The target was an HTH hxlR-type domain-containing protein from Streptomyces.

Target sequence: MIMRELTMGNRRFDTLQVQTLASPQMLTNRLKRLEADGMIERRAYSVKPRRYEYHLAAKGEAFASVLLALRAWGETWCKEPGEGIAVHQIHTACGREVGLSGTVCEGCGEPFTVDEVRGELSAAFAREREDRSTAARQDAETRRT

Starting minibinder sequence: MSESDDVVIIEILEEFFDVLFAGSKKSREAATKILDLIARILEEKGVKDYEAAAQEIAKILQKGEPPEKVLKRLEEFLKENS

All structures and outcomes described here were computed, and none was measured experimentally.

The first candidate carried the binder mutations L20W, L61G and G64L. L20 had touched target R71, L61 had rested against target A69, L70 and W73, and the G64 backbone had hydrogen-bonded to target W77. The combination was predicted to be strongly deleterious relative to the start. No reliable pose emerged, though stripping away the L61 side chain plausibly cost hydrophobic packing.

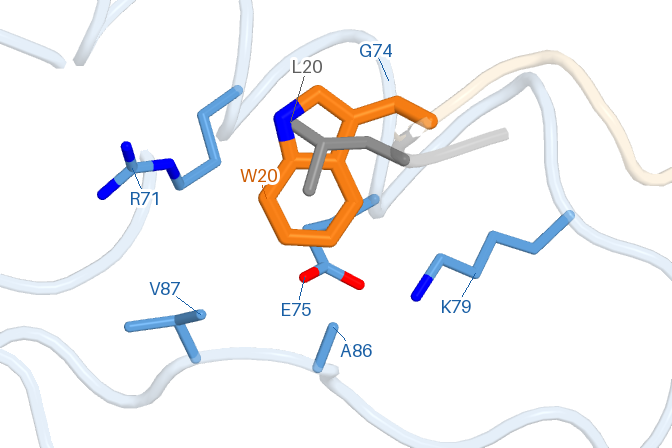
Binder L20W near target R71, E75 and V87, with the old side chain gray, the new orange and target residues blue. In every panel, a dashed line is a polar contact in that particular model; the text follows the consensus of the predictions, so the two can differ.

Y50F and E51L changed two residues of binder helix 3 that touched target K59 and A62, respectively. Predicted to be beneficial, this candidate became the running best. F50 nestled among target M39, K59, A62 and F63, while L51 stayed on A62. Shedding a hydroxyl and a charge probably suited this largely nonpolar patch.

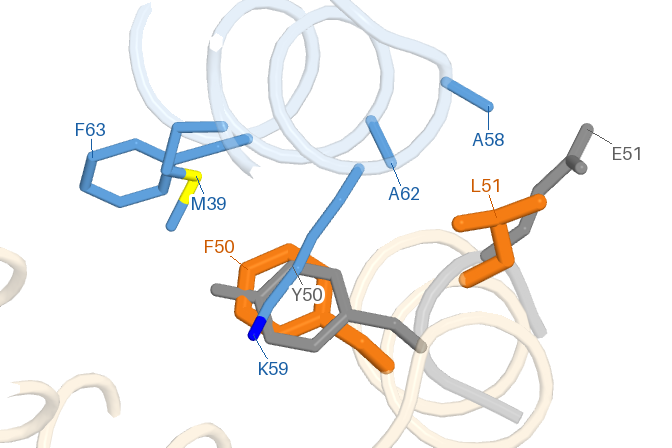
Binder Y50F and E51L beside target M39, K59, A62 and F63.

Next came D6Q, E15K and L35K. Binder D6 had no stable partner, E15 formed a salt bridge with target R4, and L35 lay against target L70. The set was predicted to be deleterious. The binder shifted, K15 sat near the like-charged target R30, and neither Q6 nor K35 held a contact. Repulsion and lost packing may both have contributed.

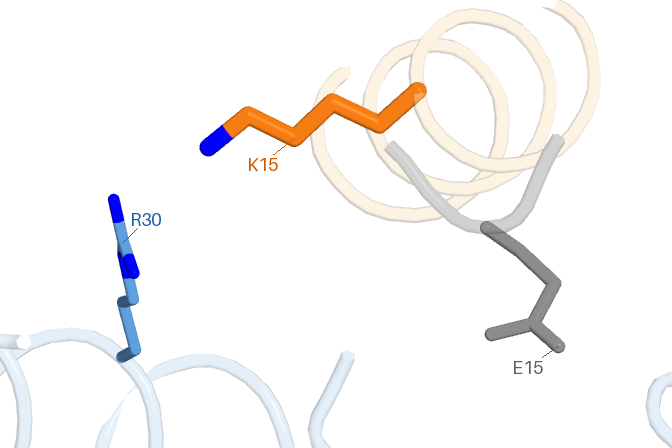
Binder E15K near target R30, with the old binder overlaid on the new pose.

F16T, A22G and F50Y were tried together. F16 had covered target L67, L70 and R71, A22 had grazed target E83, and F50 had occupied the patch around target M39. The result was predicted to be deleterious. In a shifted pose, T16 kept only L67, G22 had no lasting contact, and Y50 lost M39 and A62, suggesting poorer packing at two sites.

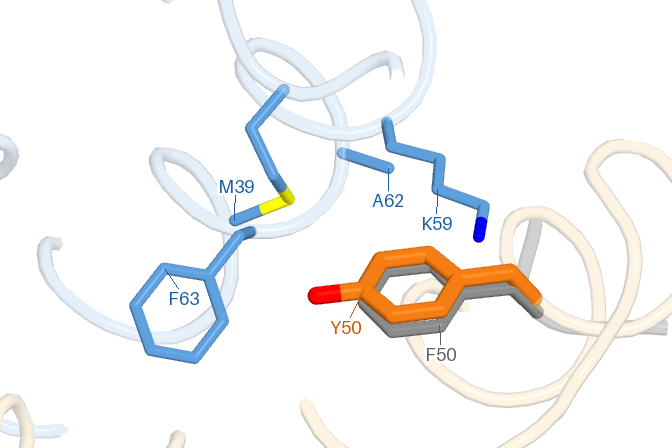
Binder F50Y among target M39, K59, A62 and F63.

V8L and A58V enlarged one binder residue resting on target F63 and another brushing target S65 and A69. The pair was predicted to be neutral and was not kept. L8 added target M39, and V58 met target S65, V66, A69 and V114. These extra contacts brought no evident gain.

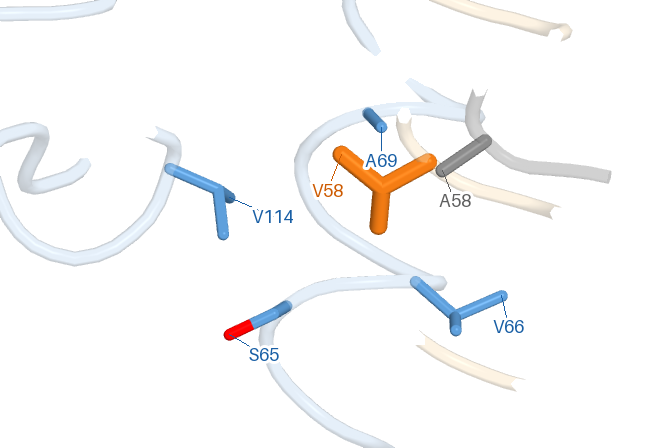
Binder A58V facing target S65, V66, A69 and V114.

Another candidate combined F50Y, A54E and L61M. Binder F50 sat in the target's M39 patch, A54 on target A62, and L61 on target A69, L70 and W73. These mutations were predicted to be strongly deleterious, and the binder could not be placed with confidence. One possibility is that glutamate was too large and polar for the space alanine had filled.

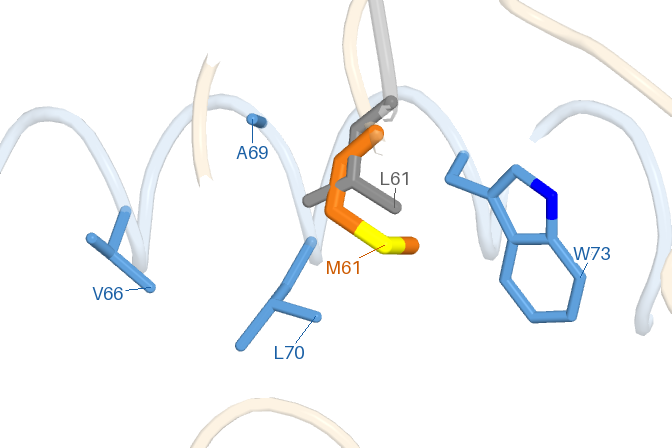
Binder L61M beside target V66, A69, L70 and W73.

F16L and F50Y replaced the phenylalanines lying on the target's L67, L70 and R71 and on its M39 patch. This pair was predicted to be deleterious. The pose moved, L16 reached only L67, and Y50 lost M39. Either the shorter reach at position 16 or the restored hydroxyl at 50 could have been responsible.

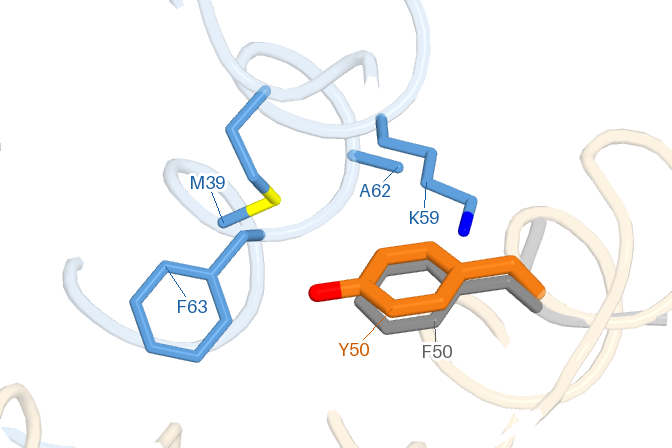
Binder F50Y against target M39, K59, A62 and F63.

V19Y, L20Y and Q62Y introduced three tyrosines. In the running best, V19 touched target C78, L20 lacked a steady partner, and Q62 touched target S101 and G102. The trio was predicted to be beneficial and was carried forward. With the binder repositioned, Y19 packed against target R4, F125 and R129, hydrogen-bonding to R129. Y20 hydrogen-bonded to target R71 and touched target R4, M8, V87 and F125, while Y62 added target A69, A72 and L100. Tyrosine probably helped by pairing a broad ring with a polar tip.

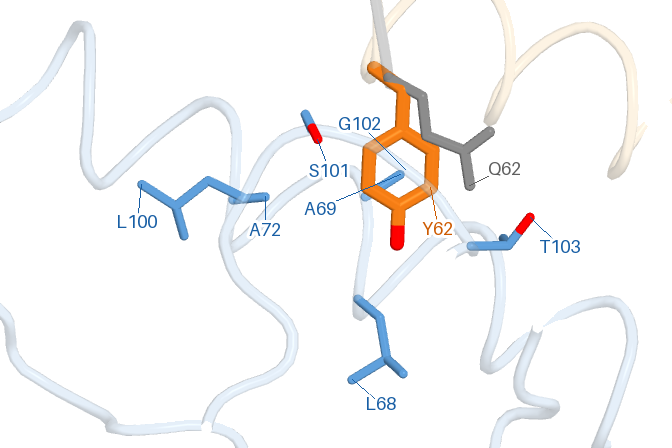
Binder Q62Y near target A69, A72, L100, S101 and G102.

I9F, Y19K and Y62E altered the binder's contacts with target F63, R129 and the region around G102, respectively. Together they were predicted to be strongly deleterious. Although F9 gained target M39, K19 lost the R129 hydrogen bond and approached the positive target R132, and E62 touched only target G102 and T103. Lost ring packing and charge repulsion were likely causes.

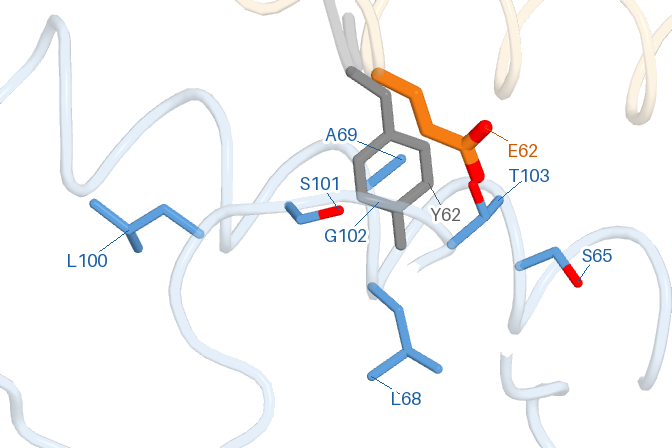
Binder Y62E near target A69, S101, G102 and T103.

In the candidate bearing S4W, A58Y and P66V, the original S4 had no persistent contact, A58 skimmed target S65 and A69, and P66 leaned on target W77. The changes were predicted to be strongly deleterious. There was no dependable pose to explain why, although crowding at 58 or a loop loosened by losing proline was conceivable.

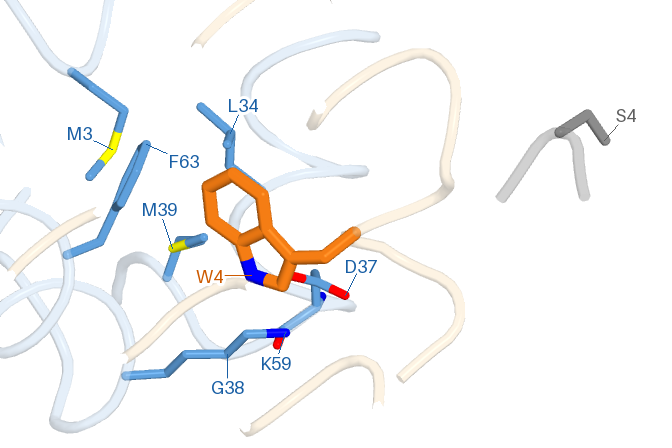
Binder S4W near target L34, D37 and M39, with the variant overlaid on the earlier design's pose.

I9L, F16D and Y20Q all fell in binder helix 1. I9 had touched target F63, F16 had lain against target R4, L67 and R71, and Y20 had hydrogen-bonded to R71. This candidate was predicted to be beneficial and became the running best. L9 kept F63, D16 formed salt bridges with R4 and R71, and Q20 hydrogen-bonded to target R4 and E75. The two arginines seemed to favor complementary polar partners, though no mutation was tested alone.

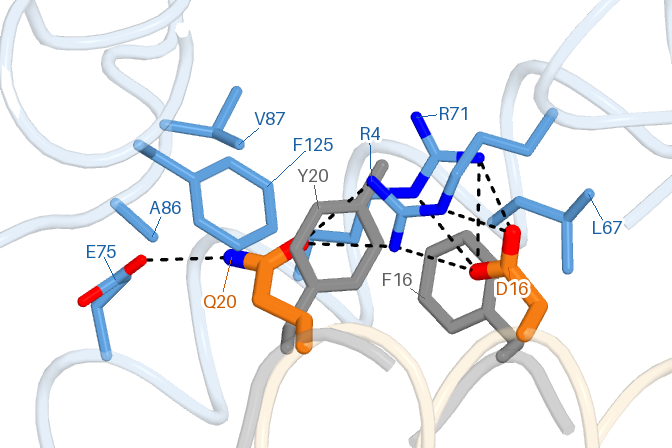
Binder Y20Q and F16D among target R4, L67, R71 and E75.

F17S and L61H replaced two binder residues that shared target L70, with F17 also touching target G74 and C78, and L61 target A69 and W73. The pair was predicted to be strongly deleterious. The model found no trustworthy pose, perhaps because polar side chains were a poor match for this hydrophobic surface.

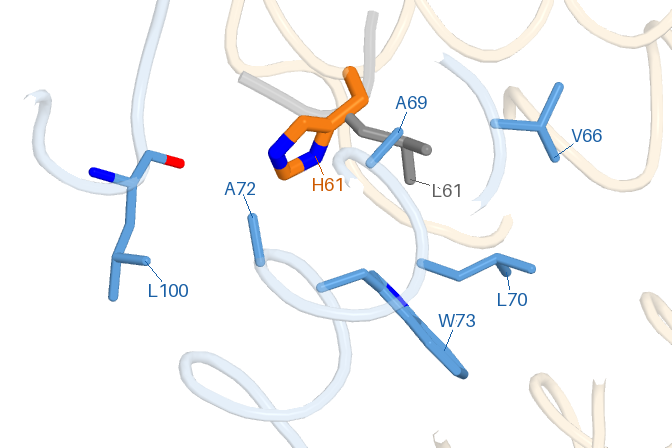
Binder L61H facing target A69, L70 and W73.

M1N, D16H and A31L followed. Binder M1 had no regular partner, D16 bridged target R4 and R71, and A31 touched target W73. Their combined effect was predicted to be deleterious. H16 still lay against target R4 and L67 but made neither salt bridge, and L31 contacted target C78 in place of W73. Losing the negative charge was a likely cause.

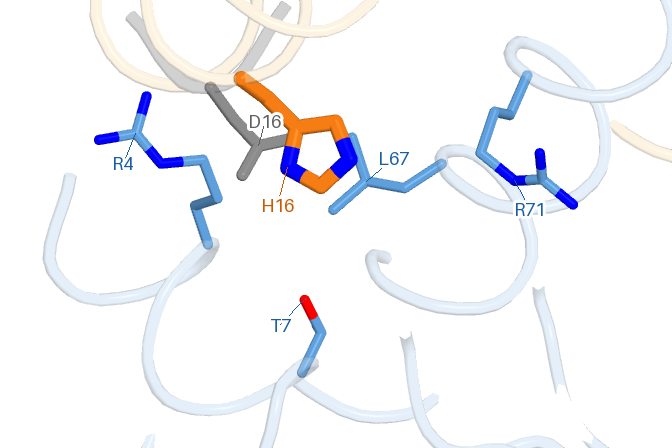
Binder D16H beside target R4, L67 and R71.

M1D, F21T and Y62V changed the binder's free N-terminus and two rings. F21 had spanned target R71, G74, E75, C78 and K79, while Y62 had touched target A69, V98, G102, F112 and V114, with backbone hydrogen bonds to target S101 and G102. This candidate was predicted to be strongly deleterious. T21 merely grazed C78 and K79, and V62 retained only packing with A69 and G102. The short, branched replacements apparently could not cover the same surface.

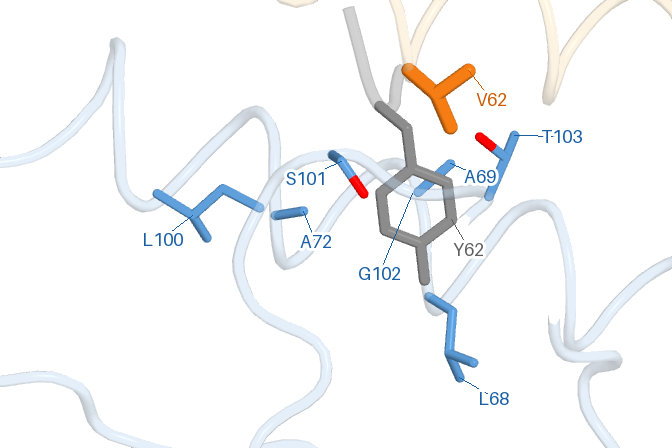
Binder Y62V near target A69, L100, S101 and G102.

L13I and A58V modified binder residues touching target F63 and V114, respectively. Predicted to be neutral, they left the running best unchanged. I13 added target L67, and V58 traded V114 for target S65, V66 and A69. Both sites appeared to tolerate modest aliphatic changes.

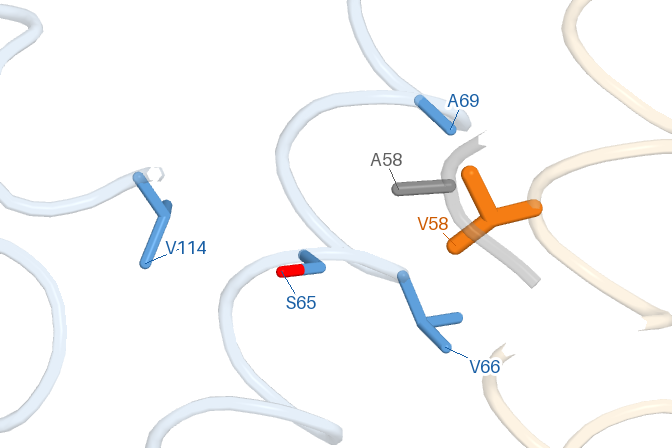
Binder A58V alongside target S65, V66, A69 and V114.

F17N, Q55E and L61F came as a set. F17 had contacted target L70, G74 and C78, Q55 target V114, and L61 target A69, L70 and W73. The set was predicted to be deleterious. F61 preserved its partners, but N17 kept only L70, E55 disengaged, and binder D16 lost its salt bridge to target R4. Reduced packing at 17 may have unsettled its neighbor.

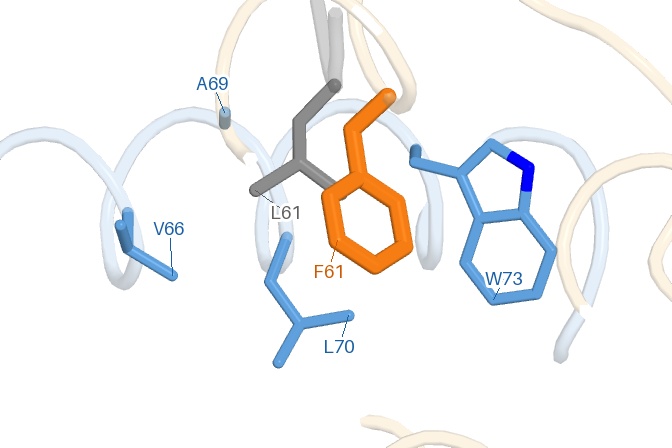
Binder L61F against target V66, A69, L70 and W73.

A further candidate carried V7W, E15I and Y19L. V7 had touched target R33, L34 and D37, E15 had bonded to target M1 and R30, and Y19 had reached target M1, R4, F125, R129 and R132. The mutations were predicted to be strongly deleterious. W7 lay on R30 and R33, I15 only packed against M1, and L19 kept just R4 and F125. The loss of E15's salt bridge to R30 and of Y19's hydrogen bonds probably contributed.

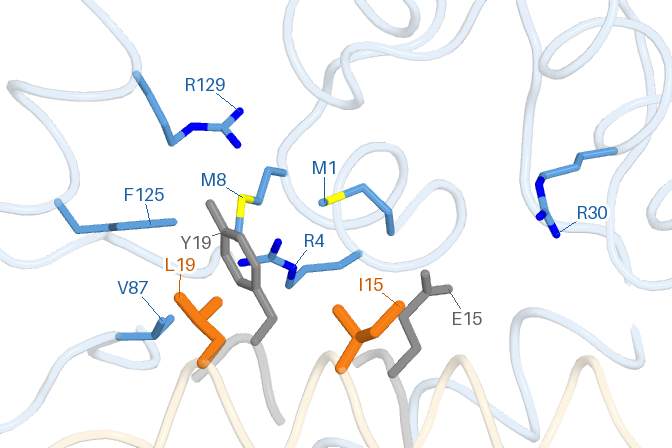
Binder Y19L and E15I near target M1, R4, R30, F125 and R129.

The best design overall carried I9L, F16D, V19Y, L20Q, Y50F, E51L and Q62Y. Together these were predicted to be strongly beneficial relative to the start, with a confidently modelled interface.

Final sequence: MSESDDVVLIEILEEDFDYQFAGSKKSREAATKILDLIARILEEKGVKDFLAAAQEIAKILYKGEPPEKVLKRLEEFLKENS

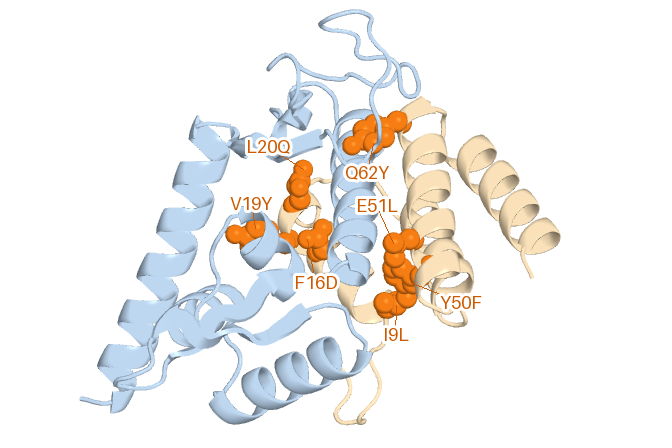
The final complex, with the target pale blue, the binder pale orange and side chains differing from the start as orange spheres.

The predictions favored a binder with a hydrophobic center and complementary polar groups beside it. Nonpolar binder residues at 9, 13 and 50 covered target F63, F17, L35 and L61 gathered around target L70, and F21 lay across target G74 and C78. The target's arginines were best met by acids at binder positions 15 and 16, tyrosine at 19 and a hydrogen-bonding side chain such as glutamine at 20. Tyrosine at 62 suited the target loop around G102.

Because mutations always came in groups, the things to avoid remained inferences. The predictions disfavored candidates with lysine at binder positions 15 or 19, polar residues at 17 or 35, tyrosine at 50, smaller side chains at 19, 21 or 62, large ones at 54 or 58, or any of the replacements tried for L61.